The target was a retroviral aspartyl protease from a Deltaproteobacteria bacterium.

Target sequence: MPAMGHDFVEAELSWKRAARVRVLVDTGATHSVLPSDLADRLGVIRSPRSIRVKLADGSHRSMRVGAVLVRLLGREAGDTALIARRGAEPVLGVEALEALGLTVDPRSRKLKPSRAHAVLLVGTRPPRR

Starting antibody Fv, with heavy (HC) and light (LC) chains each numbered sequentially: VH: QVQLQESGPGLVKPSETLSLTCTVSGFSISTSALHWVRQAPGKGLEWLGVILLPAYTDYNTPFTSRLTISVDTSKNQFSLKLSSVTAADTAVYYCAREHLLSLAHWGQGTLVTVSS VL: EIVLTQSPDFQSVTPKEKVTITCRASQSVEDYLHWYQQKPDQSPKLLIKHASTLQSGIPSRFSGSGSGTDFTLTINSLEAEDAATYYCQQSLEQPYTFGQGTKLEIK

Predicted structure:
Amino acid sequence: MPAMGHDFVEAELSWKRAARVRVLVDTGATHSVLPSDLADRLGVIRSPRSIRVKLADGSHRSMRVGAVLVRLLGREAGDTALIARRGAEPVLGVEALEALGLTVDPRSRKLKPSRAHAVLLVGTRPPRR
Amino acid sequence: QVQLQESGPGLVKPSETLSLTCTVSGFSISTSALHWVRQAPGKGLEWLGVILLPAYTDYNTPFTSRLTISVDTSKNQFSLKLSSVTAADTAVYYCAREHLLSLAHWGQGTLVTVSS
Amino acid sequence: EIVLTQSPDFQSVTPKEKVTITCRASQSVEDYLHWYQQKPDQSPKLLIKHASTLQSGIPSRFSGSGSGTDFTLTINSLEAEDAATYYCQQSLEQPYTFGQGTKLEIK
């Protein structure tokens, strides 16, 4: 059963080449996932070594990683993604969402800005809500 | 406020290494693609390369053997080193920050002259 | 690499007139085409991003249009301060490339 908060969005991904891509937002995934054909299209440079990852079904795989710029809802951040097989579903994971300052509203399943608290230094308290 | 400022020697001897630093503020250097662009006197703009942390770089083809771009996050700086310079490397050098696939923020530029 | 060719290289223009500068790409850059203004002894300044989006703080007399291979920068009512060199630039793929520039002078 997929984790709550799964939804598709269009993101703009780039390294050597830019592309607009429909990605699955998955709050159950720590890392983003790029299929190898998408990574090639973007010109993503793969790490020289694979890292070992544990998948949701409990199995383990060795996967290379690569860096990509992710743009979504007028925000951008660098992201490290796992490179999966050709044709796999592109996935935007929790680390990318956090770097973008976004979270998934569990009721609507839509992305929204992450809640933030202002902490005023020197004689002030965080704002009331 | 996003700001970028180039610094380094204005004069470099032929065959030596040109070394420049860009100091940034108003954004996280670790989350931005950061670029160097140059302009020879009276000429157009020439893209040199880009860095995206942690250590991904790409360089324009004529410079792949001579150019190194690096980042020092503790100082909010990124740097350019261009080895084996000639008079053809005389130019104003700009650092720039990419935002949403455009070069939205530029330093004021620094002239580097290659001369004995 | 993607070559950008601007036209004209140079134009002498009268204030209040409409000015059009073109940029043609050697292959489609989709809408990843940006326009910069550079005044003498200054750094380039982003005017238009993604073919047609006006950068914050840029006067509304500037506009951009086009997609794919053919792009246009328009200044609807030229002002004296618009004398500068204008560059198009693509960011669809690295290496990023610039057009050769279009210099505008005021008559």

All structures and binding effects described here were predicted by computation, and none was measured.

The first step, LC p.Tyr32Asp, was predicted to weaken binding greatly. The tyrosine had hydrogen-bonded to target Glu12 and rested against both that residue and Ala18. With aspartate, the antibody could not be placed reliably on the target. Losing the ring and putting a negative charge near Glu12 were plausible causes, and the starting design remained the incumbent, the best so far.

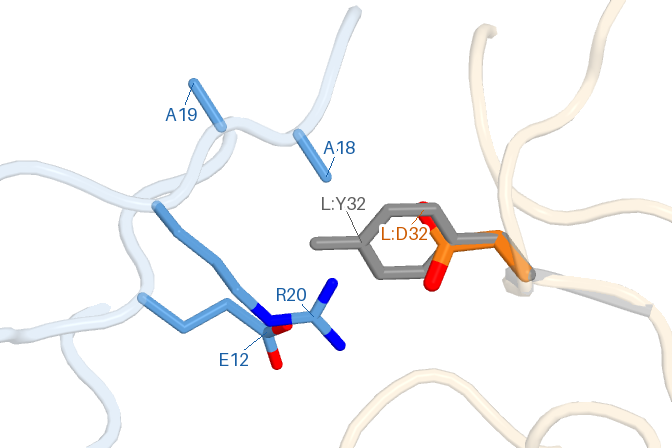
LC p.Tyr32Asp laid onto the earlier pose, with the old side chain in gray, the new one in orange, and target Glu12, Ala18 and Arg20 in blue. Here and below, any dashes link polar atoms that lie close in one sampled model; some don't hold up in repeat predictions, and the text doesn't count them.

HC p.Leu100Ser left predicted affinity about the same and was not kept. Serine gave up the leucine's packing against target Arg71 and Gly74 but preserved the backbone hydrogen bond to Glu76, which does not require a particular side chain. HC His99 also gained contact with target Glu76, perhaps offsetting the loss.

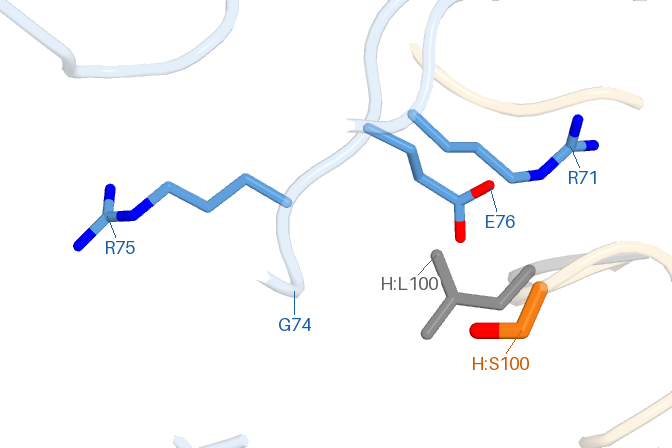
HC p.Leu100Ser beside target Arg71, Gly74 and Glu76.

With HC p.Leu52Gln/p.His99Asn, the antibody was predicted to bind much more weakly. Gln52 still touched target Leu69 but lost Trp15, while Asn99 kept the histidine's hydrogen bond to target Glu76. The pose shifted, separating HC Tyr56 from target Ala67 and HC Leu101 from target Ala18, and breaking the HC Leu100 backbone bond. A polar amide probably suited the hydrophobic patch poorly, though neither change was tested alone.

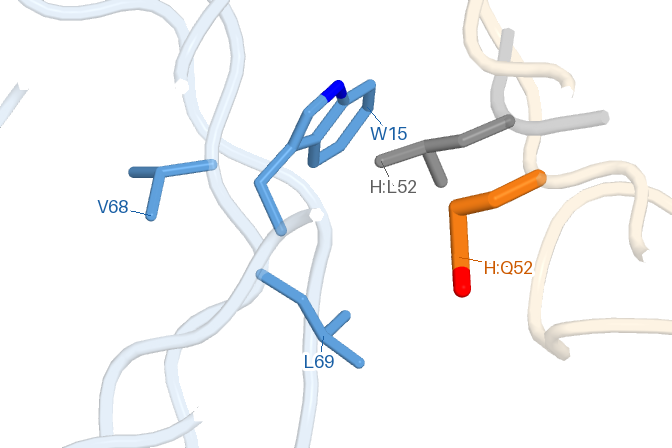
HC p.Leu52Gln with target Trp15, Val68 and Leu69.

LC p.Tyr32Arg made little difference to predicted binding, so the incumbent stayed. Arginine replaced the tyrosine's hydrogen bond and packing with a salt bridge to target Glu12, but it also sat close to the positive charge of target Arg20. With opposite charges side by side on this surface, the attraction may have been cancelled by repulsion and lost packing.

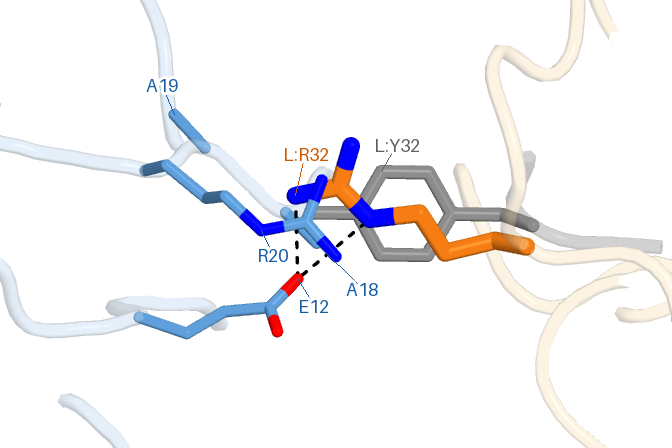
LC p.Tyr32Arg near target Glu12, Ala18 and Arg20.

Predicted affinity was higher with HC p.Ser28Asn/p.Leu101Phe, which became the incumbent. Neither residue at HC position 28 made steady contact with the target. Phe101 lay against target Glu12, Ala18 and Arg71, as leucine had, while LC Tyr32 lost its packing against target Glu12. The larger ring may have filled this space more fully, but the gain could be assigned only to the pair.

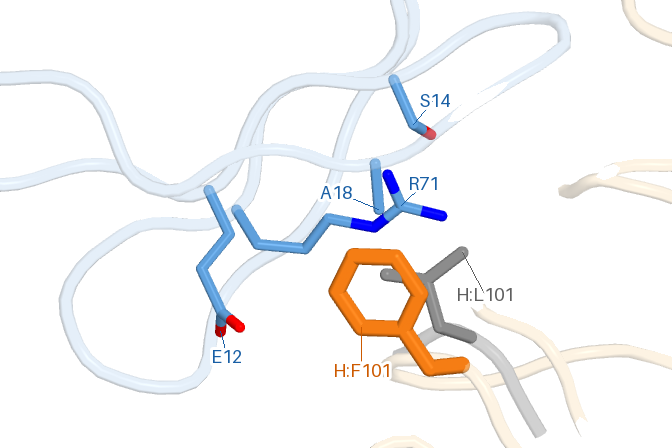
HC p.Leu101Phe among target Glu12, Ser14, Ala18 and Arg71.

HC p.Leu100Glu was predicted to bind far worse than the new incumbent. Glutamate formed a salt bridge with target Arg71 and kept the backbone bond to Glu76, but lost contact with Gly74. Since serine had shed that contact harmlessly in the starting design, charge was the likelier problem. HC Glu98 already paired with target Arg71, and target Glu76 was nearby, so another acid may have cost more than its salt bridge returned.

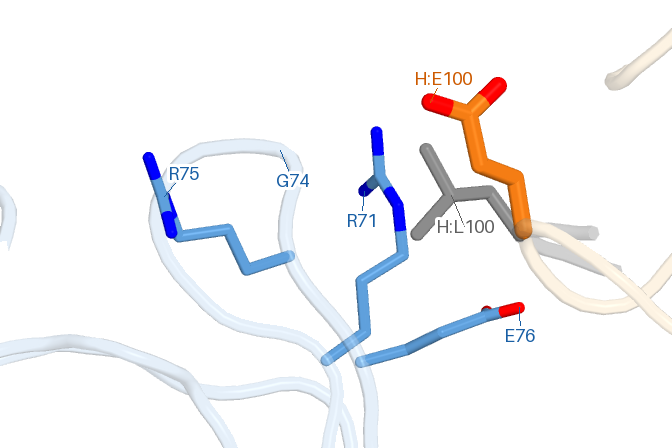
HC p.Leu100Glu beside target Arg71, Gly74 and Glu76.

The next step, LC p.Gln94His, was predicted to strengthen binding and was carried forward. Like glutamine, histidine hydrogen-bonded to the backbone of target Trp15, leaned against Lys16 and shared a backbone-to-backbone bond with it. Nearby, HC Asp58 gained packing against target Trp15 and lost its salt bridge to Lys16. The stiffer ring may have improved the local fit, although the contacts did not clearly explain the gain.

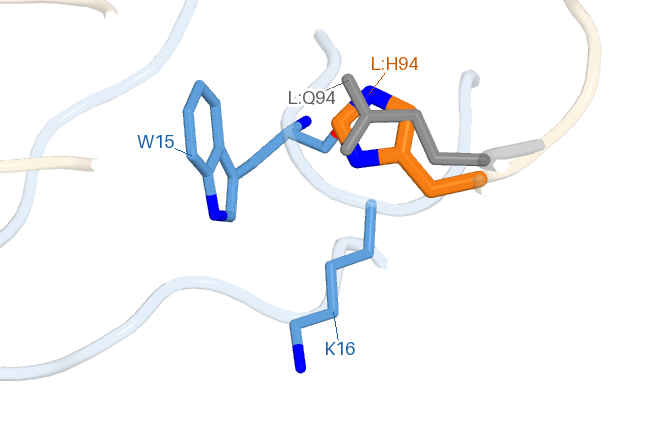
LC p.Gln94His with target Trp15 and Lys16.

Predicted affinity was much lower after HC p.Asp58Asn. Aspartate had touched target Trp15 and Lys16, whereas asparagine kept only Trp15. The two side chains are nearly the same size, which suggested that a negative charge near the lysine still mattered, even though the incumbent showed no direct salt bridge there.

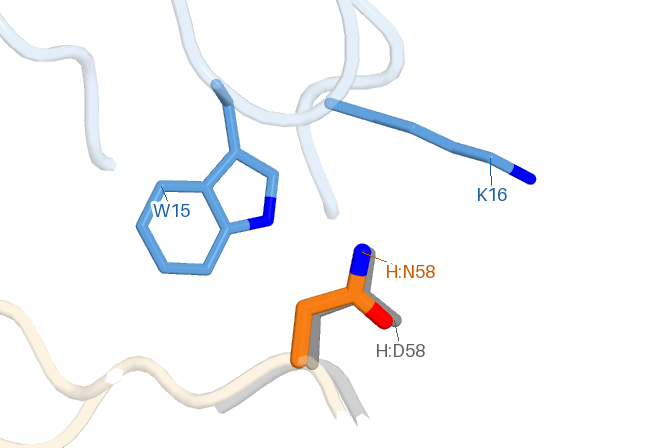
HC p.Asp58Asn next to target Trp15 and Lys16.

The combination HC p.Tyr56His/LC p.Leu92Val was predicted to bind more weakly. Histidine retained the tyrosine's contacts with target Trp15 and Ala67 but no longer reached Gly66. Valine preserved the backbone hydrogen bond between LC position 92 and target Ala18. The visible loss was therefore at the smaller heavy-chain ring, though this step alone could not separate the changes.

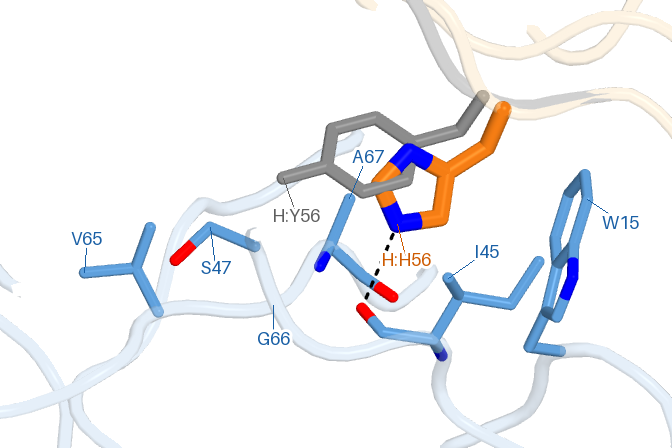
HC p.Tyr56His near target Trp15, Gly66 and Ala67.

On its own, LC p.Leu92Val left predicted affinity essentially unchanged and was not adopted. The backbone bond to target Ala18 survived, and LC Glu93 lost its salt bridge to target Arg17 at no evident cost. This pointed to HC p.Tyr56His as the main liability in the preceding pair.

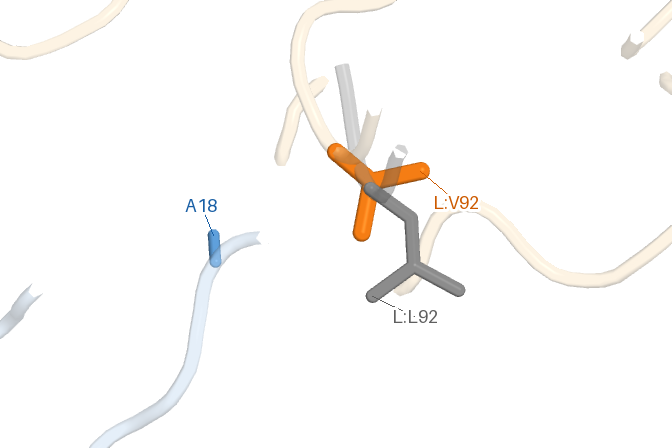
LC p.Leu92Val beside target Ala18.

HC p.Thr31Tyr/p.Leu52Val was predicted to weaken binding. Position 31 traded its backbone hydrogen bond with target Gly78 for contact with target Ala99, and the shorter Val52 kept target Trp15 and Leu69 but lost Gly78. HC Asp58 regained its salt bridge to target Lys16, and HC Leu100 added packing against target Glu76. Those gains apparently did not cover the loosening around Gly78, to which either change could have contributed.

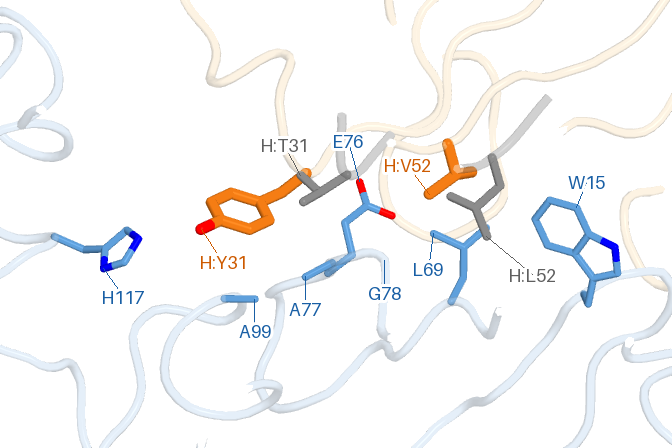
HC p.Thr31Tyr/p.Leu52Val with target Trp15, Leu69, Gly78 and Ala99.

For HC p.Tyr56Arg/LC p.Leu92Asn, predicted affinity was far lower. In the incumbent, the tyrosine had covered target Trp15, Gly66 and Ala67, and the leucine's backbone had bonded to target Ala18. The variant yielded no dependable binding arrangement, so its contacts could not show which change did the damage.

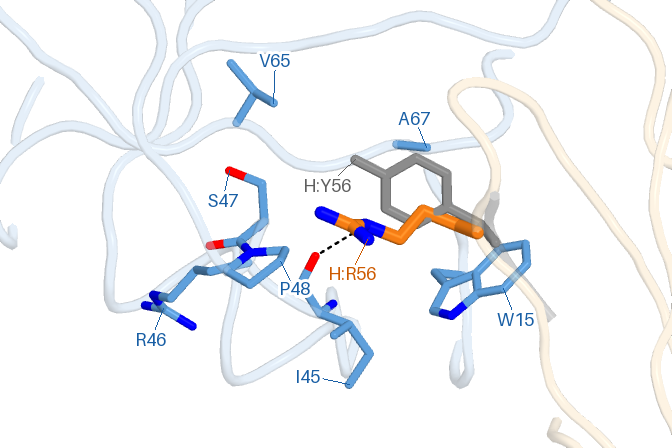
HC p.Tyr56Arg near target Trp15, Ile45, Arg46 and Ala67.

HC p.Thr31Ile/p.Phe101Leu was predicted to bind about as well as the incumbent, which stayed in place. Isoleucine kept the backbone bond to target Gly78 and added contact with Ala77, while leucine met target Glu12, Ala18 and Arg71 just as phenylalanine had. Either the isoleucine compensated for losing the ring, or both changes were close to neutral.

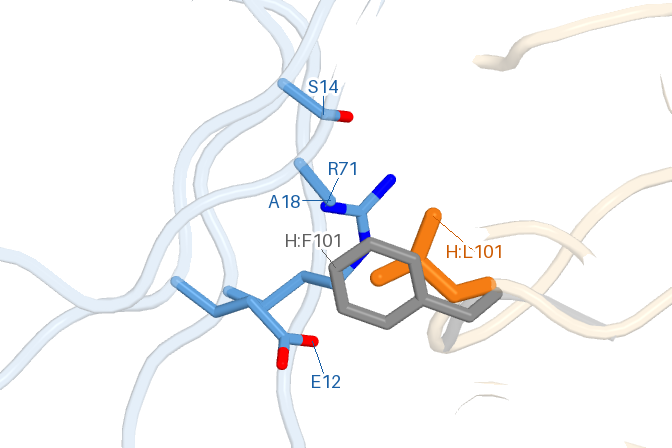
HC p.Phe101Leu among target Glu12, Ser14, Ala18 and Arg71.

Together, HC p.Tyr56Asp/LC p.Glu30Arg were predicted to weaken binding sharply. Aspartate held on to target Trp15 but lost Gly66 and Ala67. On the light chain, a salt bridge to target Arg20 gave way to two neighbouring positive charges, and LC Asp31 and Tyr32 lost their bonds to that arginine too. LC His94 gained packing against target Trp15 as HC Asp58 lost it. Both reduced packing and charge repulsion probably contributed.

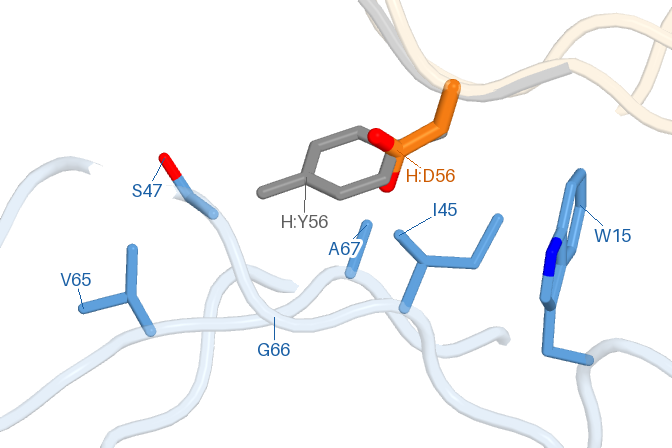
HC p.Tyr56Asp with target Trp15, Gly66 and Ala67.

The antibody carrying LC p.Tyr32Trp was predicted to bind worse. In the incumbent, tyrosine hydrogen-bonded to both target Glu12 and Arg20 while touching Ala18. Tryptophan lay against all three but made neither bond. HC Phe101 also lost contact with target Ala18, though it gained a backbone bond to Glu76. Extra aromatic surface seemed a poor substitute for a well-placed hydroxyl.

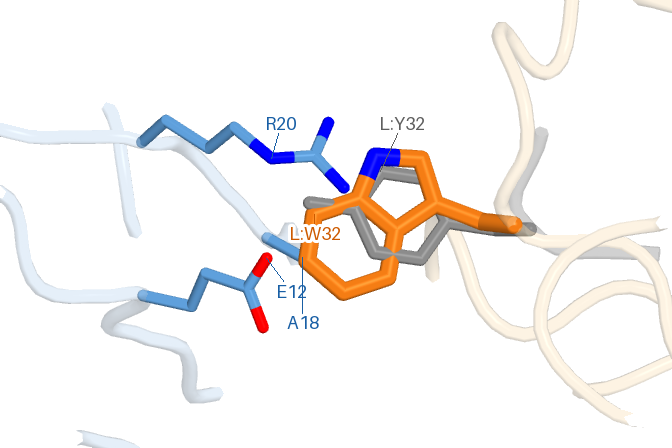
LC p.Tyr32Trp beside target Glu12, Ala18 and Arg20.

Predicted affinity was lower with HC p.Tyr56Arg alone. Like histidine, arginine maintained contact with target Trp15 and Ala67 but missed Gly66, suggesting that a flexible, charged chain covered this patch less well than tyrosine. The penalty was smaller than when LC p.Leu92Asn accompanied it, so that asparagine had probably done additional harm.

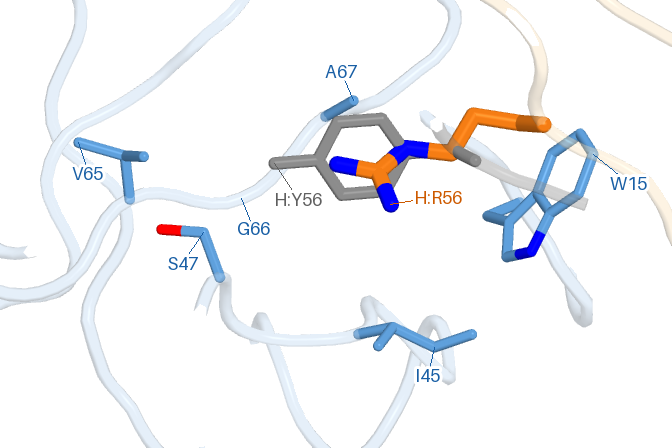
HC p.Tyr56Arg with target Trp15, Gly66 and Ala67.

LC p.Asp31Ser was predicted to bind more weakly than the incumbent. Aspartate had formed a salt bridge with target Arg20, which the neutral serine only grazed. LC Tyr32 also lost its hydrogen bond to that arginine, so the aspartate may have both attracted the side chain and held it in position for its neighbour.

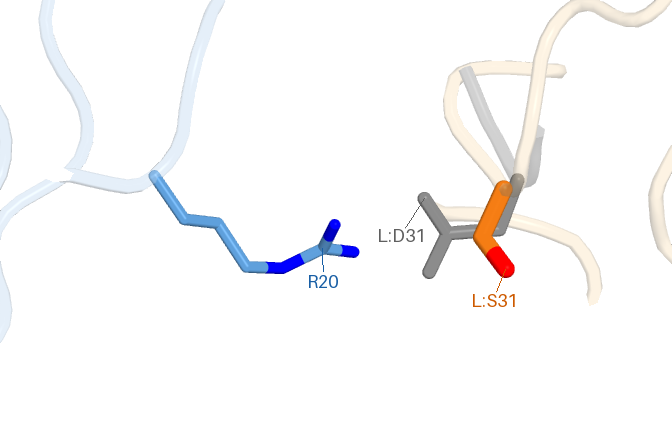
LC p.Asp31Ser next to target Arg20.

The best design overall carried HC p.Ser28Asn/p.Leu101Phe and LC p.Gln94His, and it was predicted to bind much more tightly than the starting antibody.

Its sequence: VH: QVQLQESGPGLVKPSETLSLTCTVSGFNISTSALHWVRQAPGKGLEWLGVILLPAYTDYNTPFTSRLTISVDTSKNQFSLKLSSVTAADTAVYYCAREHLFSLAHWGQGTLVTVSS VL: EIVLTQSPDFQSVTPKEKVTITCRASQSVEDYLHWYQQKPDQSPKLLIKHASTLQSGIPSRFSGSGSGTDFTLTINSLEAEDAATYYCQQSLEHPYTFGQGTKLEIK

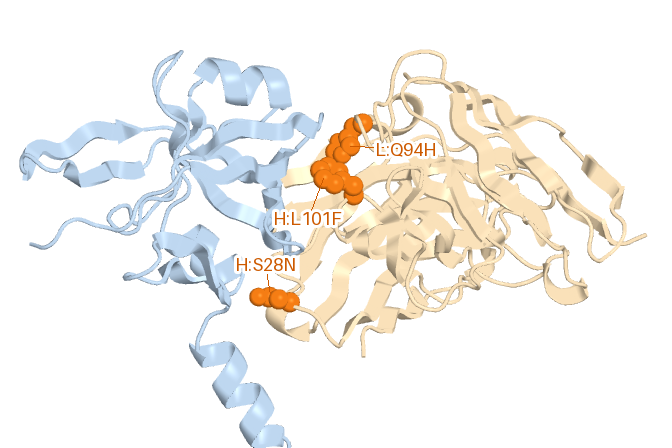
The whole final complex, with the target in pale blue, the antibody in pale orange, and HC Asn28, HC Phe101 and LC His94 as orange spheres.

Across these steps, the predictions favored a binder that covered target Trp15, Gly66, Ala67, Leu69 and Gly78 with hydrophobic and aromatic side chains. HC Leu52 and Tyr56 were central to that coverage, and every variant replacing either fared worse, although Leu52 was only changed in pairs. At target Glu12, Ala18 and Arg71, a bulky hydrophobic residue fitted HC position 101, with phenylalanine's advantage over leucine possible but never isolated.

The favored charges were specific to their surroundings. Target Arg20 was best met by acidic residues at LC position 31 and probably 30, with LC Tyr32 linking it to target Glu12. Around target Trp15 and Lys16, the predictions preferred histidine at LC position 94 and aspartate at HC position 58. Positions that bonded through their backbones allowed some freedom, tolerating serine at HC 100, valine at LC 92 and, in a paired change, isoleucine at HC 31.

The changes to avoid, according to the predictions, were adding an acid at LC 32 or HC 100, neutralizing LC Asp31 or HC Asp58, enlarging LC Tyr32 to tryptophan and replacing HC Tyr56. Arginine at LC 30 and asparagine at LC 92 were also suspect. A new salt bridge did not by itself raise predicted affinity, so any added charge needed to be weighed against its neighbours and the packing it displaced.